# Designing a minibinder for a carboxypeptidase regulatory-like domain

The target is a carboxypeptidase regulatory-like domain-containing protein from Planctomycetaceae, and the sequence used here may be just one domain of it.

Target sequence: METPEKPADTASVSGKVTLNGSPVTSGQVGLYSVDYGTLIQGDLDKKGEFTIADPVAPGDYQVFFIGTKGMPDKYISETSSDYIVTVKDEANQLTIDIKS

The site spans several beta strands and their neighbouring loops. On the strands, the target offers hydrophobic Leu39, Phe64 and Ile66, aromatic Tyr32, and polar Gln28, Gln41 and Asp43. The loops contribute residues such as Val34, Gly67 and Glu78.

The binder is a 94-residue miniprotein with this starting sequence: RVRVQMMGNNGEKNVRDRFDVDVDELSEETVLEIAEEVVERLMDRFGDADNLDDYDYEYTYRFRKGFVPVSIEGRNRKTGEIDYYFFAVLKLLN

Modelled complex:
Amino acid sequence: METPEKPADTASVSGKVTLNGSPVTSGQVGLYSVDYGTLIQGDLDKKGEFTIADPVAPGDYQVFFIGTKGMPDKYISETSSDYIVTVKDEANQLTIDIKS
Amino acid sequence: RVRVQMMGNNGEKNVRDRFDVDVDELSEETVLEIAEEVVERLMDRFGDADNLDDYDYEYTYRFRKGFVPVSIEGRNRKTGEIDYYFFAVLKLLN
Repeated sequence: METPEKPADTASVSGKVTLNGSPVTSGQVGLYSVDYGTLIQGDLDKKGEFTIADPVAPGDYQVFFIGTKGMPDKYISETSSDYIVTVKDEANQLTIDIKS
Repeated sequence: RVRVQMMGNNGEKNVRDRFDVDVDELSEETVLEIAEEVVERLMDRFGDADNLDDYDYEYTYRFRKGFVPVSIEGRNRKTGEIDYYFFAVLKLLN
């Protein structure tokens, strides 16, 4: 696969994270682009919601977590995560539902 | 040359940083050397550099095409709990 040229950071991203249907209310969510080699992150609030403060380049991002409790091991390290979300060139409201 | 983007959490604060290393390849040896520098820099960003030797650091990484994601857990030697969660992406620049 050829590495795509990175587009401008024109998207906004927010979302909600659940684990087995329950909000994940502490720690960080990380979004990592294998295509761009970039890392962006957001804090999880009391509702399990996050907002990425900076504009985001559209593309595919691997999802992983840092500082969360009860999260399956494959999602607490980018090395093992296979959960991918797509950021579109618009305002994105992501629903990230993790099952253990 | 390798570009490093990194982030960390110590249970209270989130930190992030970036640096470049003058290394021409990513091997198991160079990845671990860079990962140790990640630990040092993030511990400094937390203001916890004096505690660096109080933890055992566990490294997990996987070689990908042109980059290496590295996860690091800092386990407190006294309590056995993981107090630090670090993540870095080491990207080979040509």

All structures and binding changes described here come from computer evaluation of predicted interfaces, and none has been measured. Each step makes one or two replacements in the current lead, meaning the best design so far, and is compared with it.

Step 1. With Asn14Asp and Arg16Tyr in its second strand, the design is expected to be a weaker binder. The pair adds a negative charge and removes a positive one, but neither this variant nor the starting design can be placed reliably on the target, so contacts cannot explain the loss.

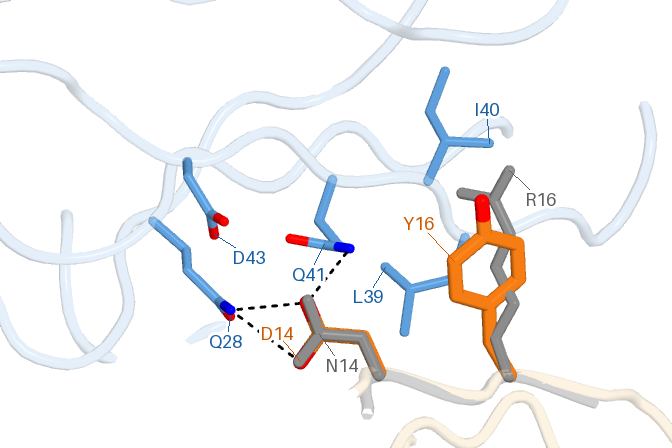
Asn14Asp and Arg16Tyr near target Gln28, Gln41 and Asp43, with the old binder overlaid on the new pose (old side chains gray, new ones orange, target residues blue). Here and below, any dashes link polar atoms that lie close in one sampled model; the discussion ignores those that don't recur across predictions.

Step 2. Arg62His and Glu73Asp, in the binder's third and fourth strands, leave predicted binding about the same. Both shorten a side chain, and the binder's position on the target remains uncertain.

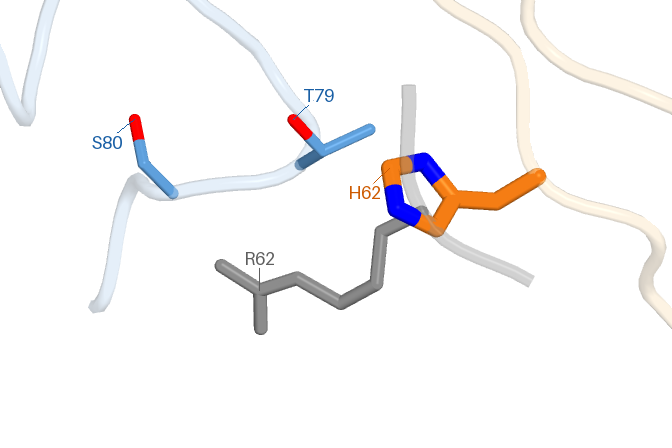
Arg62His beside target Thr79 and Ser80.

Step 3. Glu73Lys in the fourth strand and Arg77Lys in a loop give a design expected to be neither a stronger nor a weaker binder. Even with the charge at position 73 reversed, no dependable binding arrangement emerges.

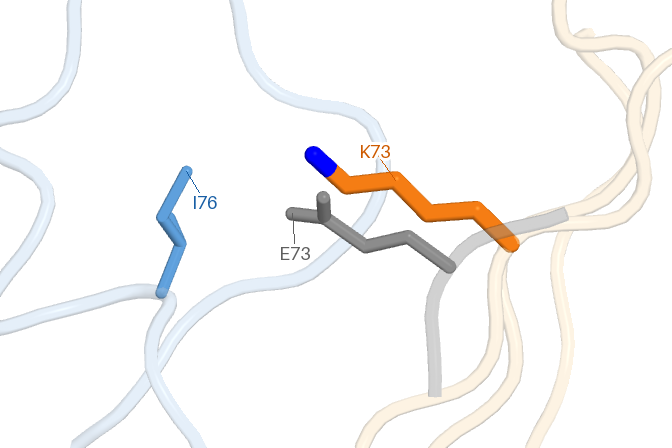
Glu73Lys near target Ile76.

Step 4. Val89Trp, in the binder's fifth strand, makes little difference to predicted binding. Tryptophan offers much more surface to bury than valine, but the complex is too uncertain to say whether any of it is used.

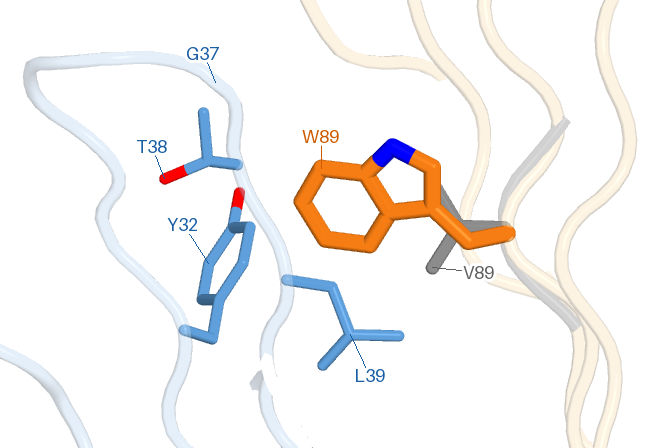
Val89Trp near target Tyr32, Gly37 and Leu39, with the old binder overlaid on the new pose.

Step 5. With Ser71Ala in its fourth strand, the design is expected to be a comparable binder. Removing the hydroxyl does not settle how the proteins meet, and the starting design remains the current lead.

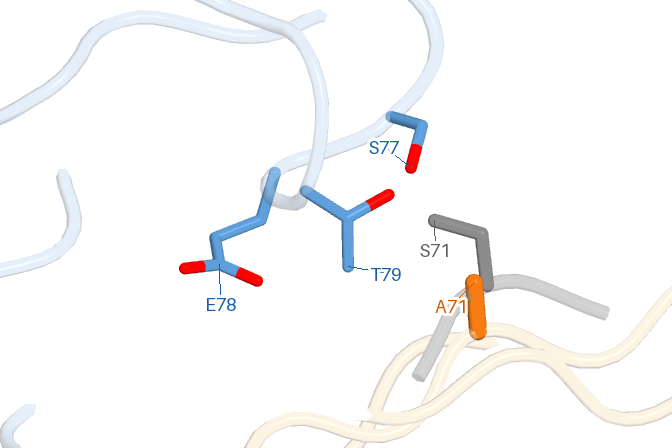
Ser71Ala beside target Ser77, Glu78 and Thr79.

Step 6. Lys65Arg in a loop and Phe67His in the fourth strand yield what is expected to be a stronger binder. The design now has a well-defined position on the target. Its His67 lies against target Tyr32, Val34 and Gly37 and forms a hydrogen bond with Tyr32, while its Arg65 makes no consistent contact. Histidine keeps a flat ring for packing and adds hydrogen-bonding nitrogens that phenylalanine lacks. That may help fix the orientation, although this step cannot separate the two replacements. Both are carried forward.

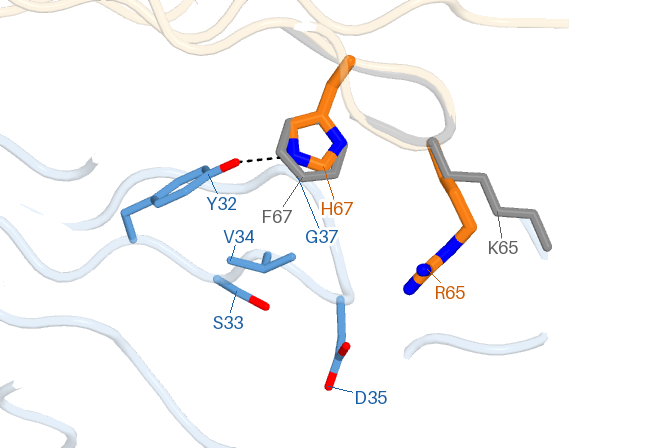
Phe67His and Lys65Arg with target Tyr32, Val34 and Gly37, the old binder overlaid on the new pose.

Step 7. Lys91Arg, in the binder's fifth strand, leaves expected binding essentially unchanged. Lysine donates a hydrogen bond to the backbone of target Tyr36, whereas arginine rests against target Gly37. One contact may offset the other, and the current lead keeps its lysine.

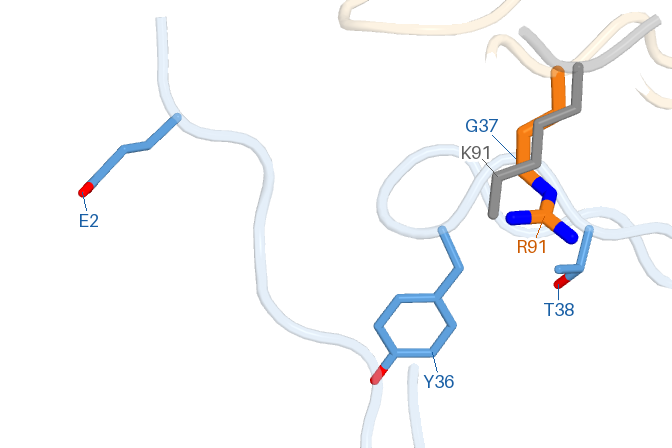
Lys91Arg near target Tyr36, Gly37 and Thr38.

Step 8. Combining Arg65Ile with Lys91Arg gives a design expected to bind about as well as the current lead. The binder's Arg91 makes the same trade as before, and its loop residue Ile65 now touches target Met1. Chain ends are often mobile, so that contact may be worth little. Neither replacement is kept.

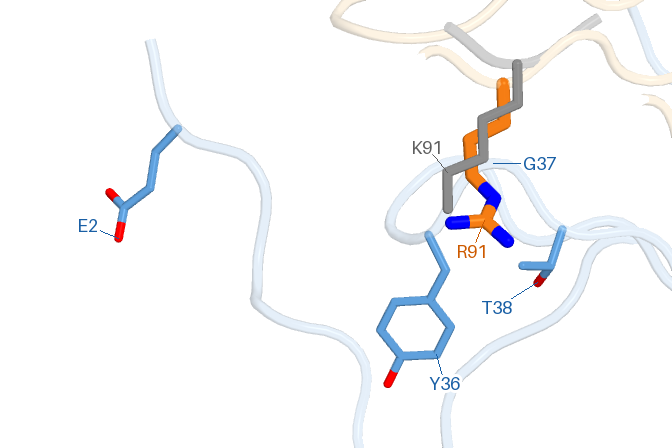
Lys91Arg in the double variant, with target Glu2, Tyr36, Gly37 and Thr38.

Step 9. With Met7Gln in its first strand, the design is expected to be a far weaker binder. Methionine nestles among target Leu39, Phe64 and Ile66 and also touches Gln28 and Gln41. With glutamine, the binder can no longer be placed reliably. The two side chains are similar in length, so the likely problem is polarity: an amide is costly to strip of water and bury against a greasy patch.

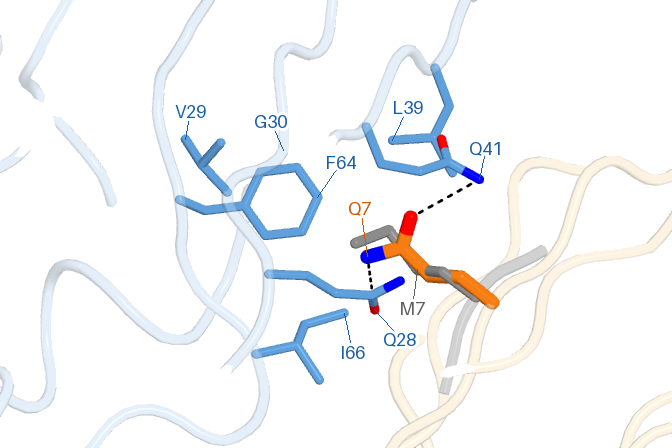
Met7Gln among target Gln28, Leu39, Gln41, Phe64 and Ile66.

Step 10. Arg16Leu in the second strand and Pro69His in the fourth are expected to make a much weaker binder. In the current lead, Arg16 hydrogen-bonds to target Gln28, lies against Gln41 and forms a salt bridge with Asp43. The binder's Pro69 sits against target Tyr32 and Glu78. The variant has no clear binding arrangement. Leucine cannot make polar bonds, and histidine may crowd the proline's spot, so either or both could be responsible.

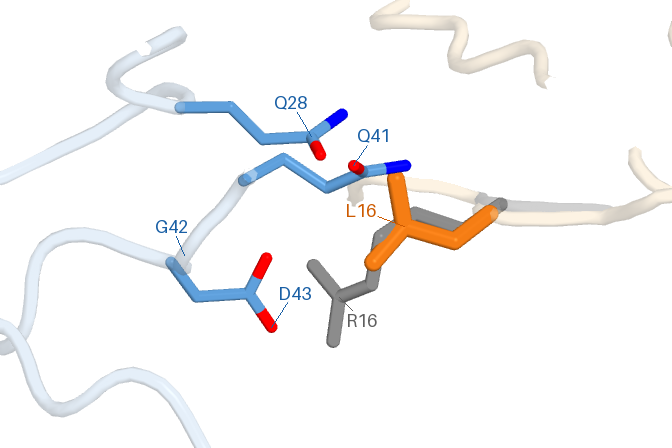
Arg16Leu near target Gln28, Gln41 and Asp43, with the variant overlaid on the earlier design's pose.

Step 11. The design carrying Arg16Thr and His67Tyr is expected to be a far weaker binder, and its placement becomes uncertain. Threonine is probably too short to reproduce arginine's bonds to target Gln28 and Asp43, while tyrosine may be too large for histidine's place beside target Tyr32, Val34 and Gly37. The loss cannot be assigned to either alone.

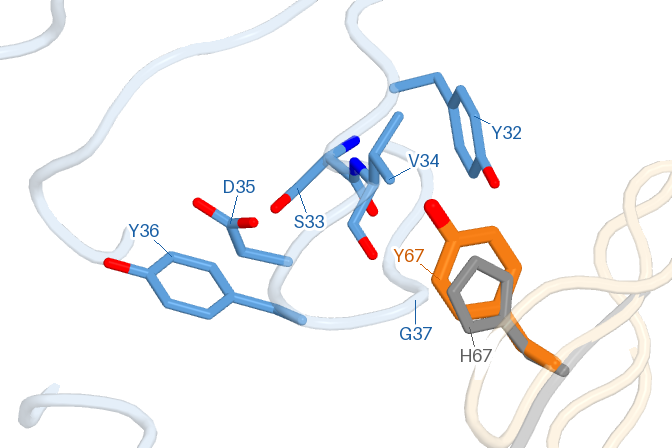
His67Tyr near target Tyr32, Val34 and Gly37, with the variant overlaid on the earlier design's pose.

Step 12. Arg16Ser on its own is expected to give a stronger binder. Serine gives up the hydrogen bond to target Gln28 and the salt bridge with Asp43, but stays against Gln41 and gains a hydrogen bond to it. A short polar side chain may cost less to hold in place than a long, flexible one. Arginine is thus dispensable in the model, which casts suspicion on Pro69His and His67Tyr, although leucine and threonine could simply fit worse than serine. Ser16 joins the current lead.

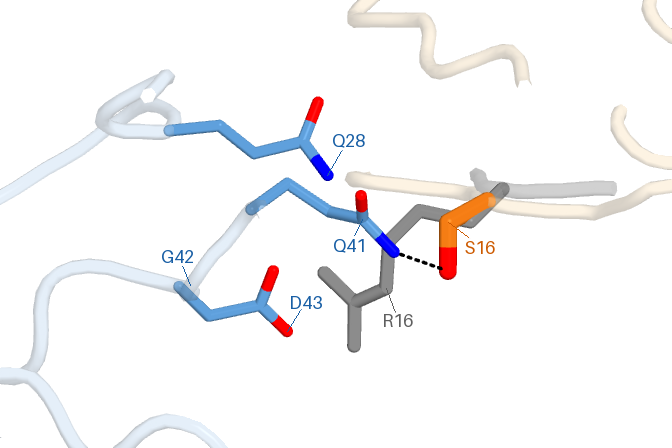
Arg16Ser beside target Gln28, Gln41 and Asp43.

Step 13. Asp44Glu, in the binder's first helix, has no appreciable effect on predicted binding. The charge is preserved and neither side chain makes lasting contact with the target, so the result is unsurprising. Asp44 stays.

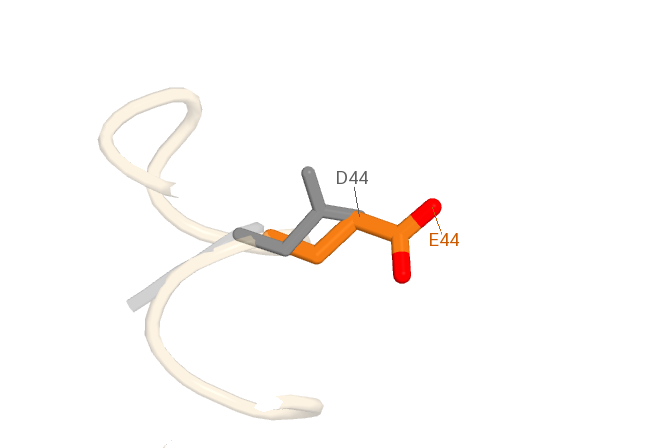
Asp44Glu, with no target residue close enough to draw.

Step 14. With Met6Lys in its first strand, the design is expected to be a much weaker binder. Methionine only grazes target Leu39, yet the lysine variant loses its well-defined position. So slight a contact does not explain the drop. A new charge beside the binder's Met7 might disturb the hydrophobic interface or the strand itself.

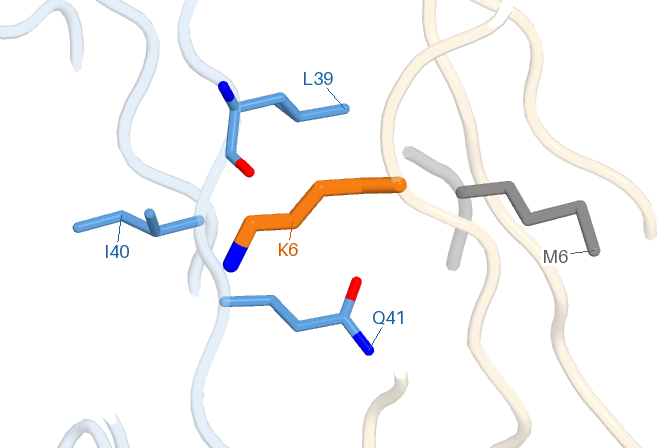
Met6Lys near target Leu39, Ile40 and Gln41.

Step 15. Asn14Tyr, in the second strand, is expected to produce a far weaker binder. Asparagine fits against target Gly27, Gln28 and Asp43, forming hydrogen bonds with Asp43 and the backbone of Gly27. With tyrosine, no reliable complex is predicted. The bulky ring probably cannot reproduce the close polar fit of a small amide.

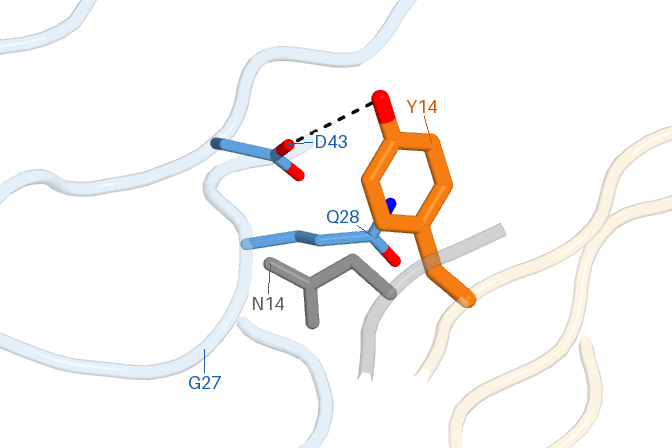
Asn14Tyr beside target Gly27, Gln28 and Asp43.

Step 16. With Tyr85Glu in its fifth strand, the design is expected to be a far stronger binder. Tyrosine only brushes target Ile66 and Gly67, whereas glutamate settles against Ile66 and hydrogen-bonds to the backbone of Gly67. A carboxylate is a good partner for a backbone NH, and the carbons behind it can lie along a hydrophobic neighbour, which plausibly explains the gain. The replacement is kept.

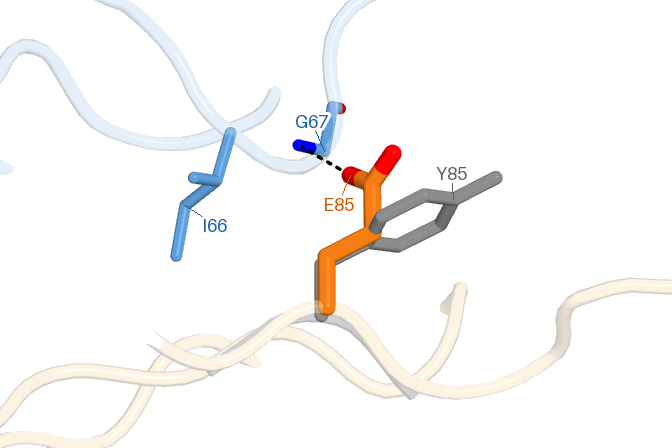
Tyr85Glu beside target Ile66 and Gly67.

The best design overall carries Arg16Ser, Lys65Arg, Phe67His and Tyr85Glu. It has a confidently predicted interface and is expected to be a far stronger binder than the starting design.

Final sequence: RVRVQMMGNNGEKNVSDRFDVDVDELSEETVLEIAEEVVERLMDRFGDADNLDDYDYEYTYRFRRGHVPVSIEGRNRKTGEIDYEFFAVLKLLN

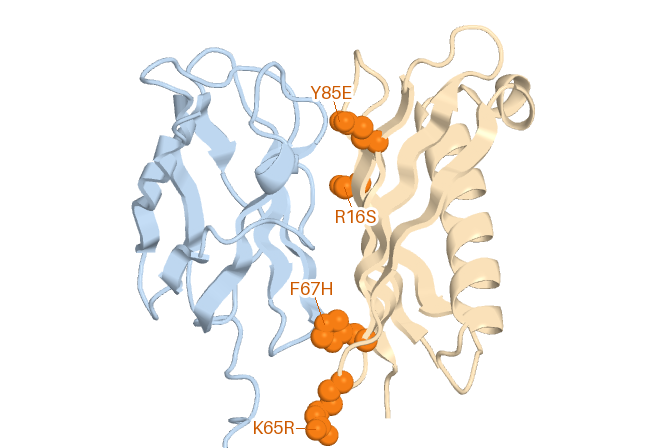
The whole final complex, with the target in pale blue, the binder in pale orange and the side chains that differ from the start as orange spheres.

Against this target, the predictions favor a hydrophobic centre ringed by well-placed hydrogen bonds. At the centre, the binder's Met7 covers target Leu39, Phe64 and Ile66, and its Phe87 and Val89 add nonpolar packing around the same leucine. Near target Tyr32, the favored design has histidine at position 67 and proline at 69, along with Arg64, which forms a salt bridge with target Glu78.

Around the rim, the predictions favor a compact amide at binder position 14 for target Gly27 and Asp43, serine at 16 for target Gln41, and glutamate at 85 for the backbone of target Gly67. The binder's Gln5 and Lys91 also bond to target backbone, while its positions 44 and 65 appear to contribute little. The replacements to avoid are a polar amide at 7, lysine at 6 and a bulky ring at 14. Larger rings at 67 and 69 also deserve caution, though the evidence against them comes only from paired replacements.